# Minibinder substitutions against a phage terminase small subunit

The target was the P27 family phage terminase small subunit from Desulfosarcinaceae, possibly a single domain of it.

Target sequence: MKPNPKWHKETTQFFKTLHQTWQFPDDEQRVVMATCQNLDLFWKATDQIEQAGMTFVTEAGLVRKHPACEIAKNAWAGFLAGCRLLGICQPEPDPKRGVGRPPGPGKQFAR

Starting minibinder: QNLKDKFASFSDEEQRILKELVREFKENGKISPEMLLKIAREFEKMSPEDEDVFFEIFMAGIQ

Predicted complex (target, then binder):
């Protein structure tokens, strides 16, 4: 799998770290890409928030949340969900989940 | 205000991780792959409600 060239370098770095640490079966490669796409969307949303601030005051004097805040929240949730599906969140495998297990320890750290 | 009460309800370890995450983002502008994996592992156990609160505290802290 190739990283998306439009990703932030930090997203590409995470993608490379995943593939340096684990070997993912072909049926998990789409999950890896979606996980990294959510991470990248999170970074882009935080960039917008840093530039514009998390809140602004409307003409009526109401404090409103910047739309990128909701984007960041949803992207973060998707990133965490992807990590769970890949099985990289738990130190030990859950027998009921079974799918997407990393390879054995010796192969995980060859790089 | 409500976020401060919610933060206090997190475990000591969760509070420490959240503070470290805010610090790393503010110092480096992004979060390292190692920290991202640590966060994903720590929050595997969290309810969706607690994840939302954690995220809101993080976003407030990086401003």
């Amino acid at each position: 799998m190739k990283p998306n060239p439009k990703w932030h370098k930090e997203t590409t770095q995470f993608f490379k770290t995943l593939h340096q640490t684990w070997q993912f079966p072909d049926d998990e490669q789409r999950v890896v890409m979606a996980t990294c796409q959510n991470l990248d969307l999170f970074w882009k949303a935080t960039d917008q928030i840093e530039q514009a601030g998390m809140t602004f005051v409307t003409e009526a004097g109401l404090v409103r949340k910047h739309p990128a805040c909701e984007i960041a929240k949803n992207a973060w949730a998707g990133f965490l969900a992807g990590c769970r599906l890949l099985g990289i969140c738990q130190p030990e495998p859950d027998p009921k989940r079974g799918v997407g297990r990393p390879p054995g320890p010796g192969k995980q750290f060859a790089r | 205000q409500n976020l401060k009460d919610k933060f206090a309800s997190f475990s000591d370890e969760e509070q420490r991780i959240l503070k470290e995450l805010v610090r790393e983002f503010k110092e480096n502008g992004k979060i390292s792959p190692e920290m991202l994996l640590k966060i994903a592992r720590e929050f595997e156990k969290m309810s969706p409600e607690d994840e939302d609160v954690f995220f809101e505290i993080f976003m407030a802290g990086i401003q």

All structures and outcomes here were predicted by computation, and none was measured experimentally.

## p.Leu36Pro

Leu36, in binder helix 3, lay against target Phe14, Leu39, Trp43, Trp76 and Phe79. Proline was predicted to be very harmful, and the starting design remained the parent. The mutant could not be placed reliably on the target, probably because proline both disturbed the helix and withdrew a side chain from this aromatic pocket.

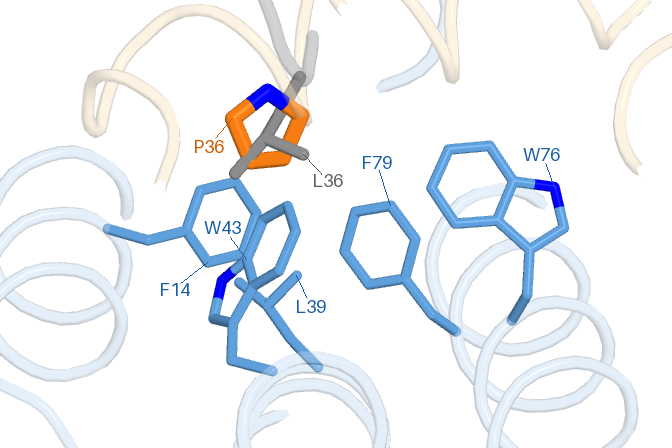
p.Leu36Pro beside target Phe14, Leu39, Trp43, Trp76 and Phe79, with the old side chain gray, the new one orange and target residues blue. Here and below, any dashes link polar atoms that lie close in one sampled model; the description keeps to bonds found in a majority of the models.

## p.Lys30Ile + p.Ile39Val + p.Glu44Asp

Binder Lys30, in a loop, touched target Glu10 and Trp43 and paired with Asp47. On helix 3, Ile39 met target Trp76, while Glu44 touched Cys89 and formed a salt bridge with Arg84.

The modelled interface deteriorated, so the parent was retained. Val39 kept its contact and Asp44 its salt bridge, but Ile30 reached only target Glu10, and binder Met59 left target Met54. Losing the lysine's charge pair may have mattered, although no substitution was isolated.

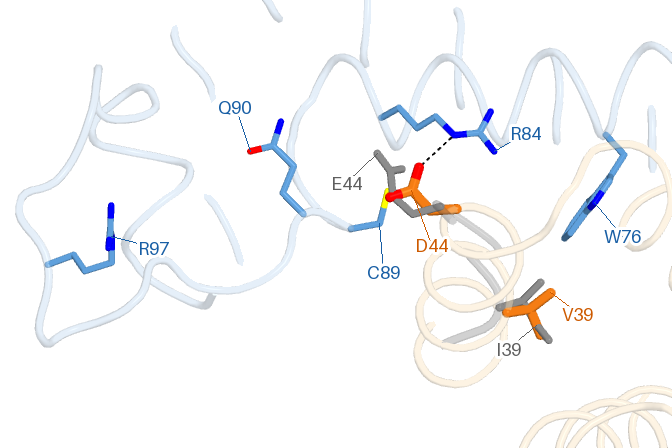
p.Glu44Asp and p.Ile39Val with target Trp76, Arg84, Cys89, Gln90 and Arg97.

## p.Phe25His

Phe25, on binder helix 2, rested on target Trp43, Thr46 and Glu50. The substitution was predicted to be harmful and was dropped. Histidine hydrogen-bonded to Glu50 but lost Trp43 and Thr46, suggesting that a polar bond was a poor trade for nonpolar packing here.

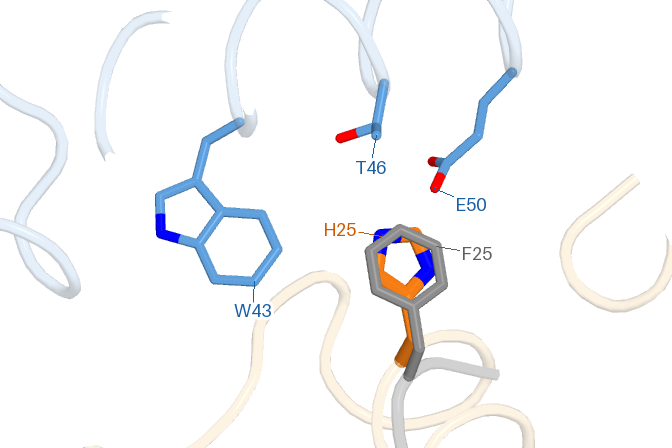
p.Phe25His with target Trp43, Thr46 and Glu50.

## p.Ile31Leu + p.Phe43Ser

Binder loop residue Ile31 touched target Trp43, and Phe43 on helix 3 made a backbone hydrogen bond to target Arg84. With both replaced, the modelled interface improved, and this mutant became the parent.

Leu31 stayed on Trp43. Ser43 kept the backbone bond, added another hydrogen bond to Arg84 and touched target Leu80, while binder Glu44 lost its hold on Arg84. A small hydroxyl side chain plausibly suited the arginine, but the leucine may also have contributed.

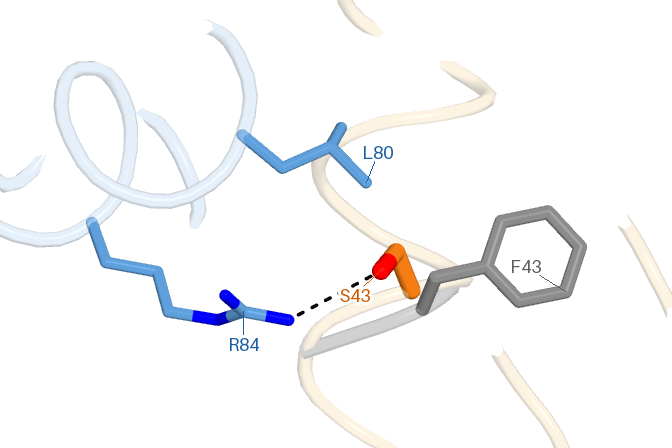
p.Phe43Ser with target Leu80 and Arg84.

## p.Phe58Met

Phe58, on binder helix 4, only grazed target Phe42. Methionine was predicted to be harmless but offered no advantage, so the parent stood. It settled against target Phe42 and Trp76, extra packing that brought no evident benefit.

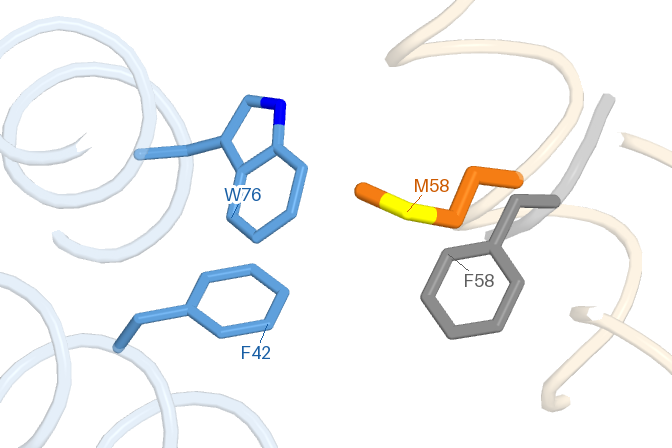
p.Phe58Met with target Phe42 and Trp76.

## p.Phe25Asp + p.Pro33Glu

Binder Phe25 covered target Trp43 and Thr46, and Pro33 on helix 3 met target Gln13, Phe14 and Thr17. The pair was predicted to be harmful and was discarded.

Asp25 scarcely reached Trp43, Glu33 kept Phe14 and Thr17, and binder Leu36 lost target Trp43. Placing carboxylates against largely nonpolar surfaces probably outweighed gains elsewhere, including a salt bridge from binder Asp52 to target Lys73.

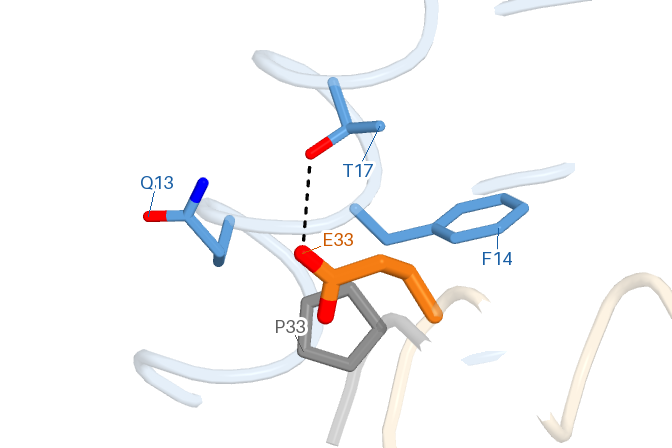
p.Pro33Glu with target Gln13, Phe14 and Thr17.

## p.Leu36Val + p.Leu37Phe + p.Glu44Gly

Along binder helix 3, Leu36 occupied the aromatic pocket, Leu37 touched target Phe14, Trp22 and Ile88, and Glu44 touched target Cys89. The modelled interface deteriorated sharply, and the parent was kept.

Phe37 added target Leu18, but Val36 held only Phe14 and Phe79, and Gly44 made almost no contact. An underfilled pocket was a likely cause, though valine and glycine also favor helices less than the residues they replaced.

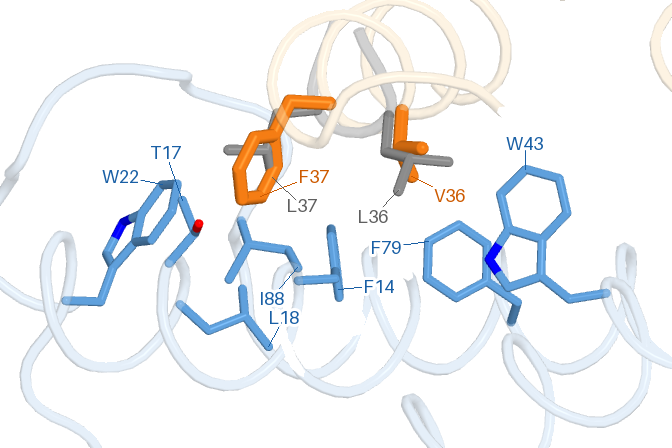
p.Leu37Phe and p.Leu36Val with target Phe14, Thr17, Leu18, Trp22, Trp43, Phe79 and Ile88.

## p.Lys30Ile + p.Leu36Ala + p.Phe58Leu

Binder Lys30 touched target His8, Glu10 and Trp43 and paired with Asp47. Leu36 sat in its pocket, and Phe58 brushed target Phe42. This combination was predicted to be severely harmful and was not kept.

The binder shifted position: Ile30 had no stable partner, Ala36 retained only target Phe14 and Phe79, and Leu58 met target Trp76. Shortening residue 36 again looked costly, but its effect could not be separated from the others.

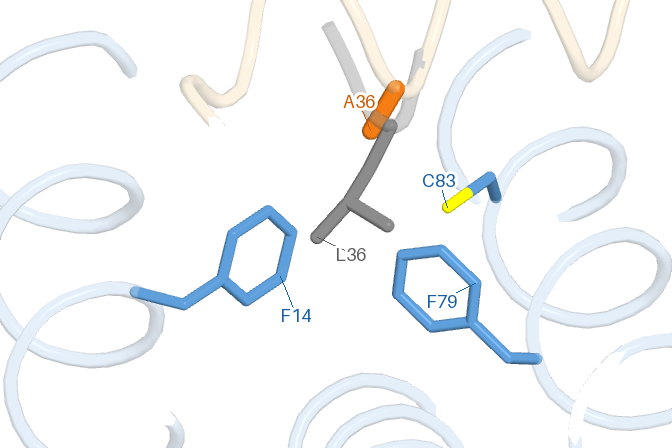
p.Leu36Ala, with the old binder overlaid on the new pose, beside target Phe14, Phe79 and Cys83.

## p.Arg41Gln

Arg41, on binder helix 3, leaned on Cys89 in a target loop. The modelled interface was essentially unchanged, as was the parent. Glutamine kept Cys89 and hydrogen-bonded to the backbone of target Gln90, so the positive charge seemed dispensable.

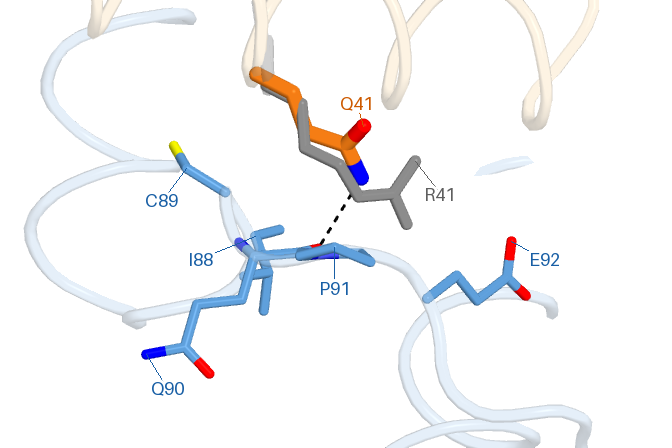
p.Arg41Gln with target Ile88, Cys89, Gln90, Pro91 and Glu92.

## p.Ile39Ala

Binder Ile39 lay against target Trp76. Alanine was predicted to be helpful, making this mutant the new parent. It still touched Trp76, so the contacts did not explain the gain. Alanine's stronger helix preference or reduced crowding beside the ring may have been responsible.

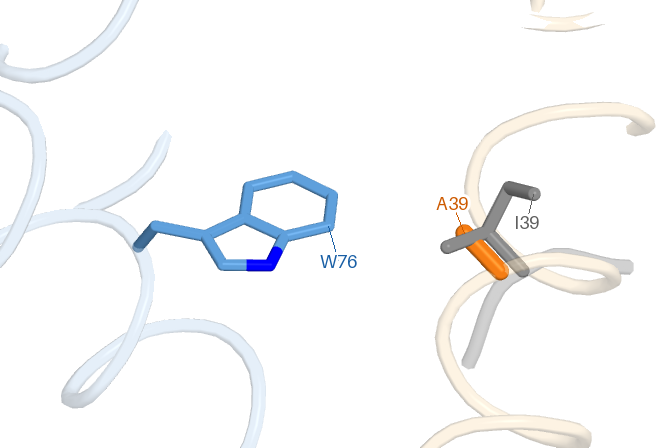
p.Ile39Ala with target Trp76.

## p.Phe25Met + p.Pro33Met + p.Leu36Met

Binder Phe25 touched target Trp43 and Thr46, Pro33 touched Gln13, Phe14 and Thr17, and Leu36 filled the aromatic pocket. The modelled interface improved, and all three methionines were carried forward.

Met25 kept Trp43, while Met33 left Gln13 and extended to target Leu18 and Trp22. Met36 held target Phe14, Trp76 and Phe79 but released Leu39 and Trp43. Binder Leu31 gained target Phe42 and Trp76, whereas binder Lys30 lost its salt bridge. Long, flexible nonpolar chains may have fitted this aromatic surface better, though no single substitution could be credited.

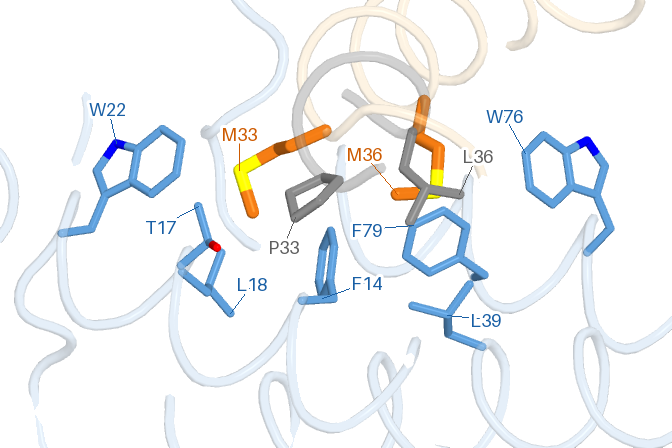
p.Leu36Met and p.Pro33Met with target Phe14, Thr17, Leu18, Trp22, Leu39, Trp76 and Phe79.

## p.Leu31Tyr

Binder Leu31 now nestled among target Phe42, Trp43 and Trp76. Tyrosine was predicted to be strongly harmful, so leucine stayed. Tyr31 lost Trp76, and binder Met33, Leu37 and Ala40 lost target Trp22, Cys83 and Leu80, respectively. The larger ring probably fitted poorly and disturbed the seating of helix 3.

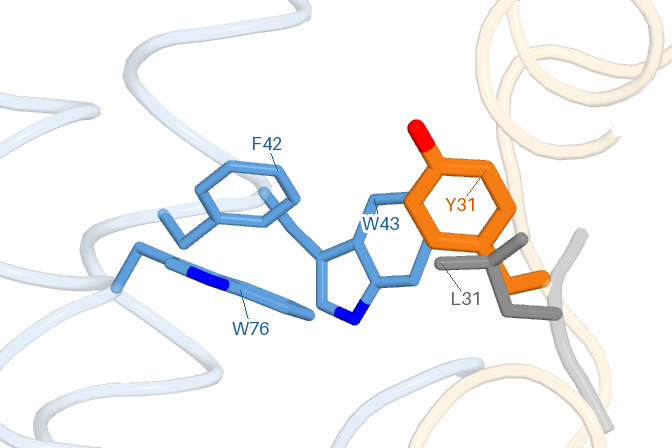
p.Leu31Tyr with target Phe42, Trp43 and Trp76.

## p.Asp52Tyr

Asp52, on binder helix 4, formed a salt bridge with target Lys73. The modelled interface deteriorated greatly, and the mutant was set aside. Tyrosine still touched Lys73 but could not pair with its charge, the likely source of the loss. Binder Ala40 and Ser43 also lost their hydrogen bonds to target Arg84.

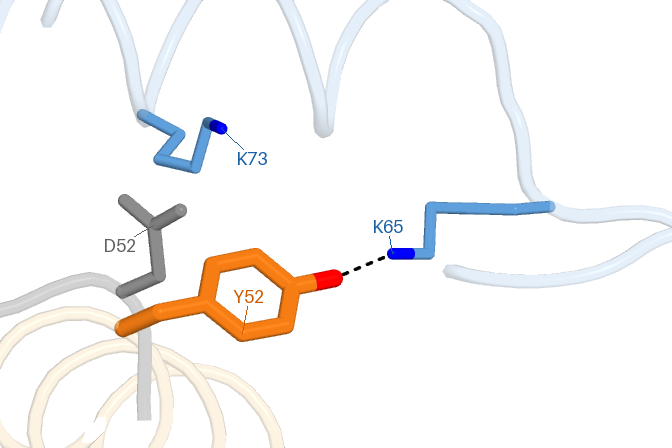
p.Asp52Tyr with target Lys65 and Lys73.

## p.Asp52Asn + p.Ala60Asn

On binder helix 4, Asp52 paired with target Lys73, and Ala60 skimmed target Met54. Together the substitutions were predicted to be harmful, and the parent was retained. Asn52 hardly met Lys73, while Asn60 remained marginal. Because asparagine resembles aspartate in size, the missing charge was the likelier cause, though position 60 could have contributed.

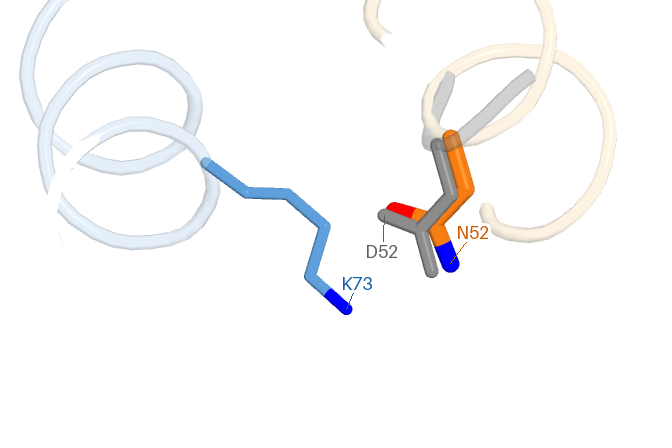
p.Asp52Asn with target Lys73.

## p.Glu51Phe

Glu51, on binder helix 4, made only glancing contact with target Ala77 and Arg84. With phenylalanine, the modelled interface deteriorated markedly, so glutamate was kept.

Phe51 lay against target Lys73, Trp76 and Ala77, but binder Leu31 lost target Phe42 and Trp76, and binder Ala40 lost its bond to Arg84. The ring may have displaced better contacts while removing a useful negative charge near basic residues.

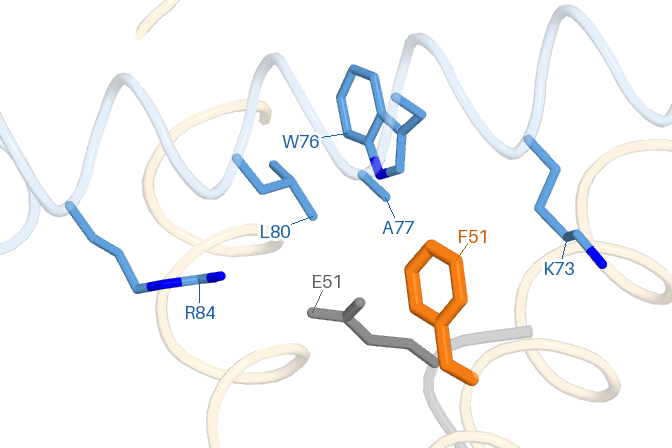
p.Glu51Phe with target Lys73, Trp76, Ala77, Leu80 and Arg84.

## p.Ser43Phe + p.Asp52Gln

Binder Ser43 hydrogen-bonded to target Arg84, and Asp52 paired with target Lys73. The mutant was predicted to be very harmful and did not replace the parent. No dependable bound arrangement emerged. The starting design had accommodated Phe43, so losing both polar anchors together was a plausible explanation.

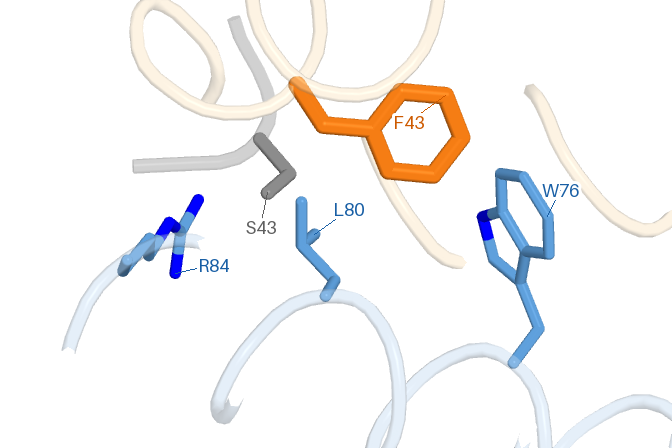
p.Ser43Phe with target Trp76, Leu80 and Arg84.

## The resulting design

The best design carried p.Phe25Met + p.Ile31Leu + p.Pro33Met + p.Leu36Met + p.Ile39Ala + p.Phe43Ser. Its modelled interface was confidently predicted and greatly improved over the start.

Final sequence: QNLKDKFASFSDEEQRILKELVREMKENGKLSMEMMLKAARESEKMSPEDEDVFFEIFMAGIQ

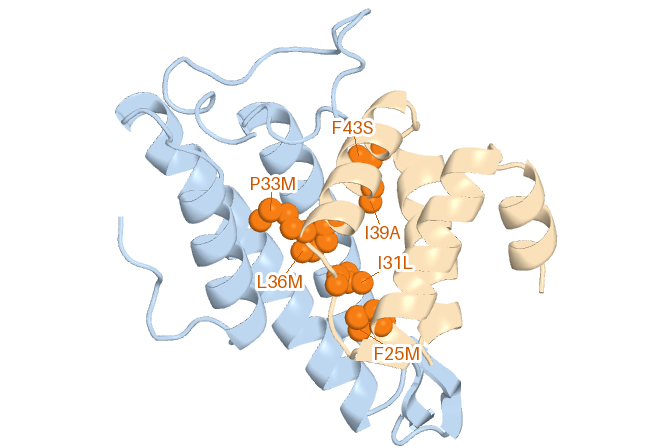
The final complex, with the target pale blue, the binder pale orange and side chains that differ from the start as orange spheres.

## What the predictions favor

The predictions favored nonpolar binder side chains across the target's aromatic face: leucine or methionine at 36 against Phe14, Trp76 and Phe79, leucine at 31 among Phe42, Trp43 and Trp76, and methionines at 25 and 33 toward Trp43 and Trp22. Small alanine was preferred at 39. Binder Phe55, never varied, also lay against target Phe42 and Trp76, while positions 41 and 58 tolerated the replacements tried.

The target's basic residues favored polar partners: a negative charge at binder 52 for Lys73 and, less certainly, serine at 43 for Arg84. The predictions argued against proline or short side chains at 36, polar residues at 25, bulky rings at 31 or 51, and neutral residues at 52, although some of these were tested only in combination.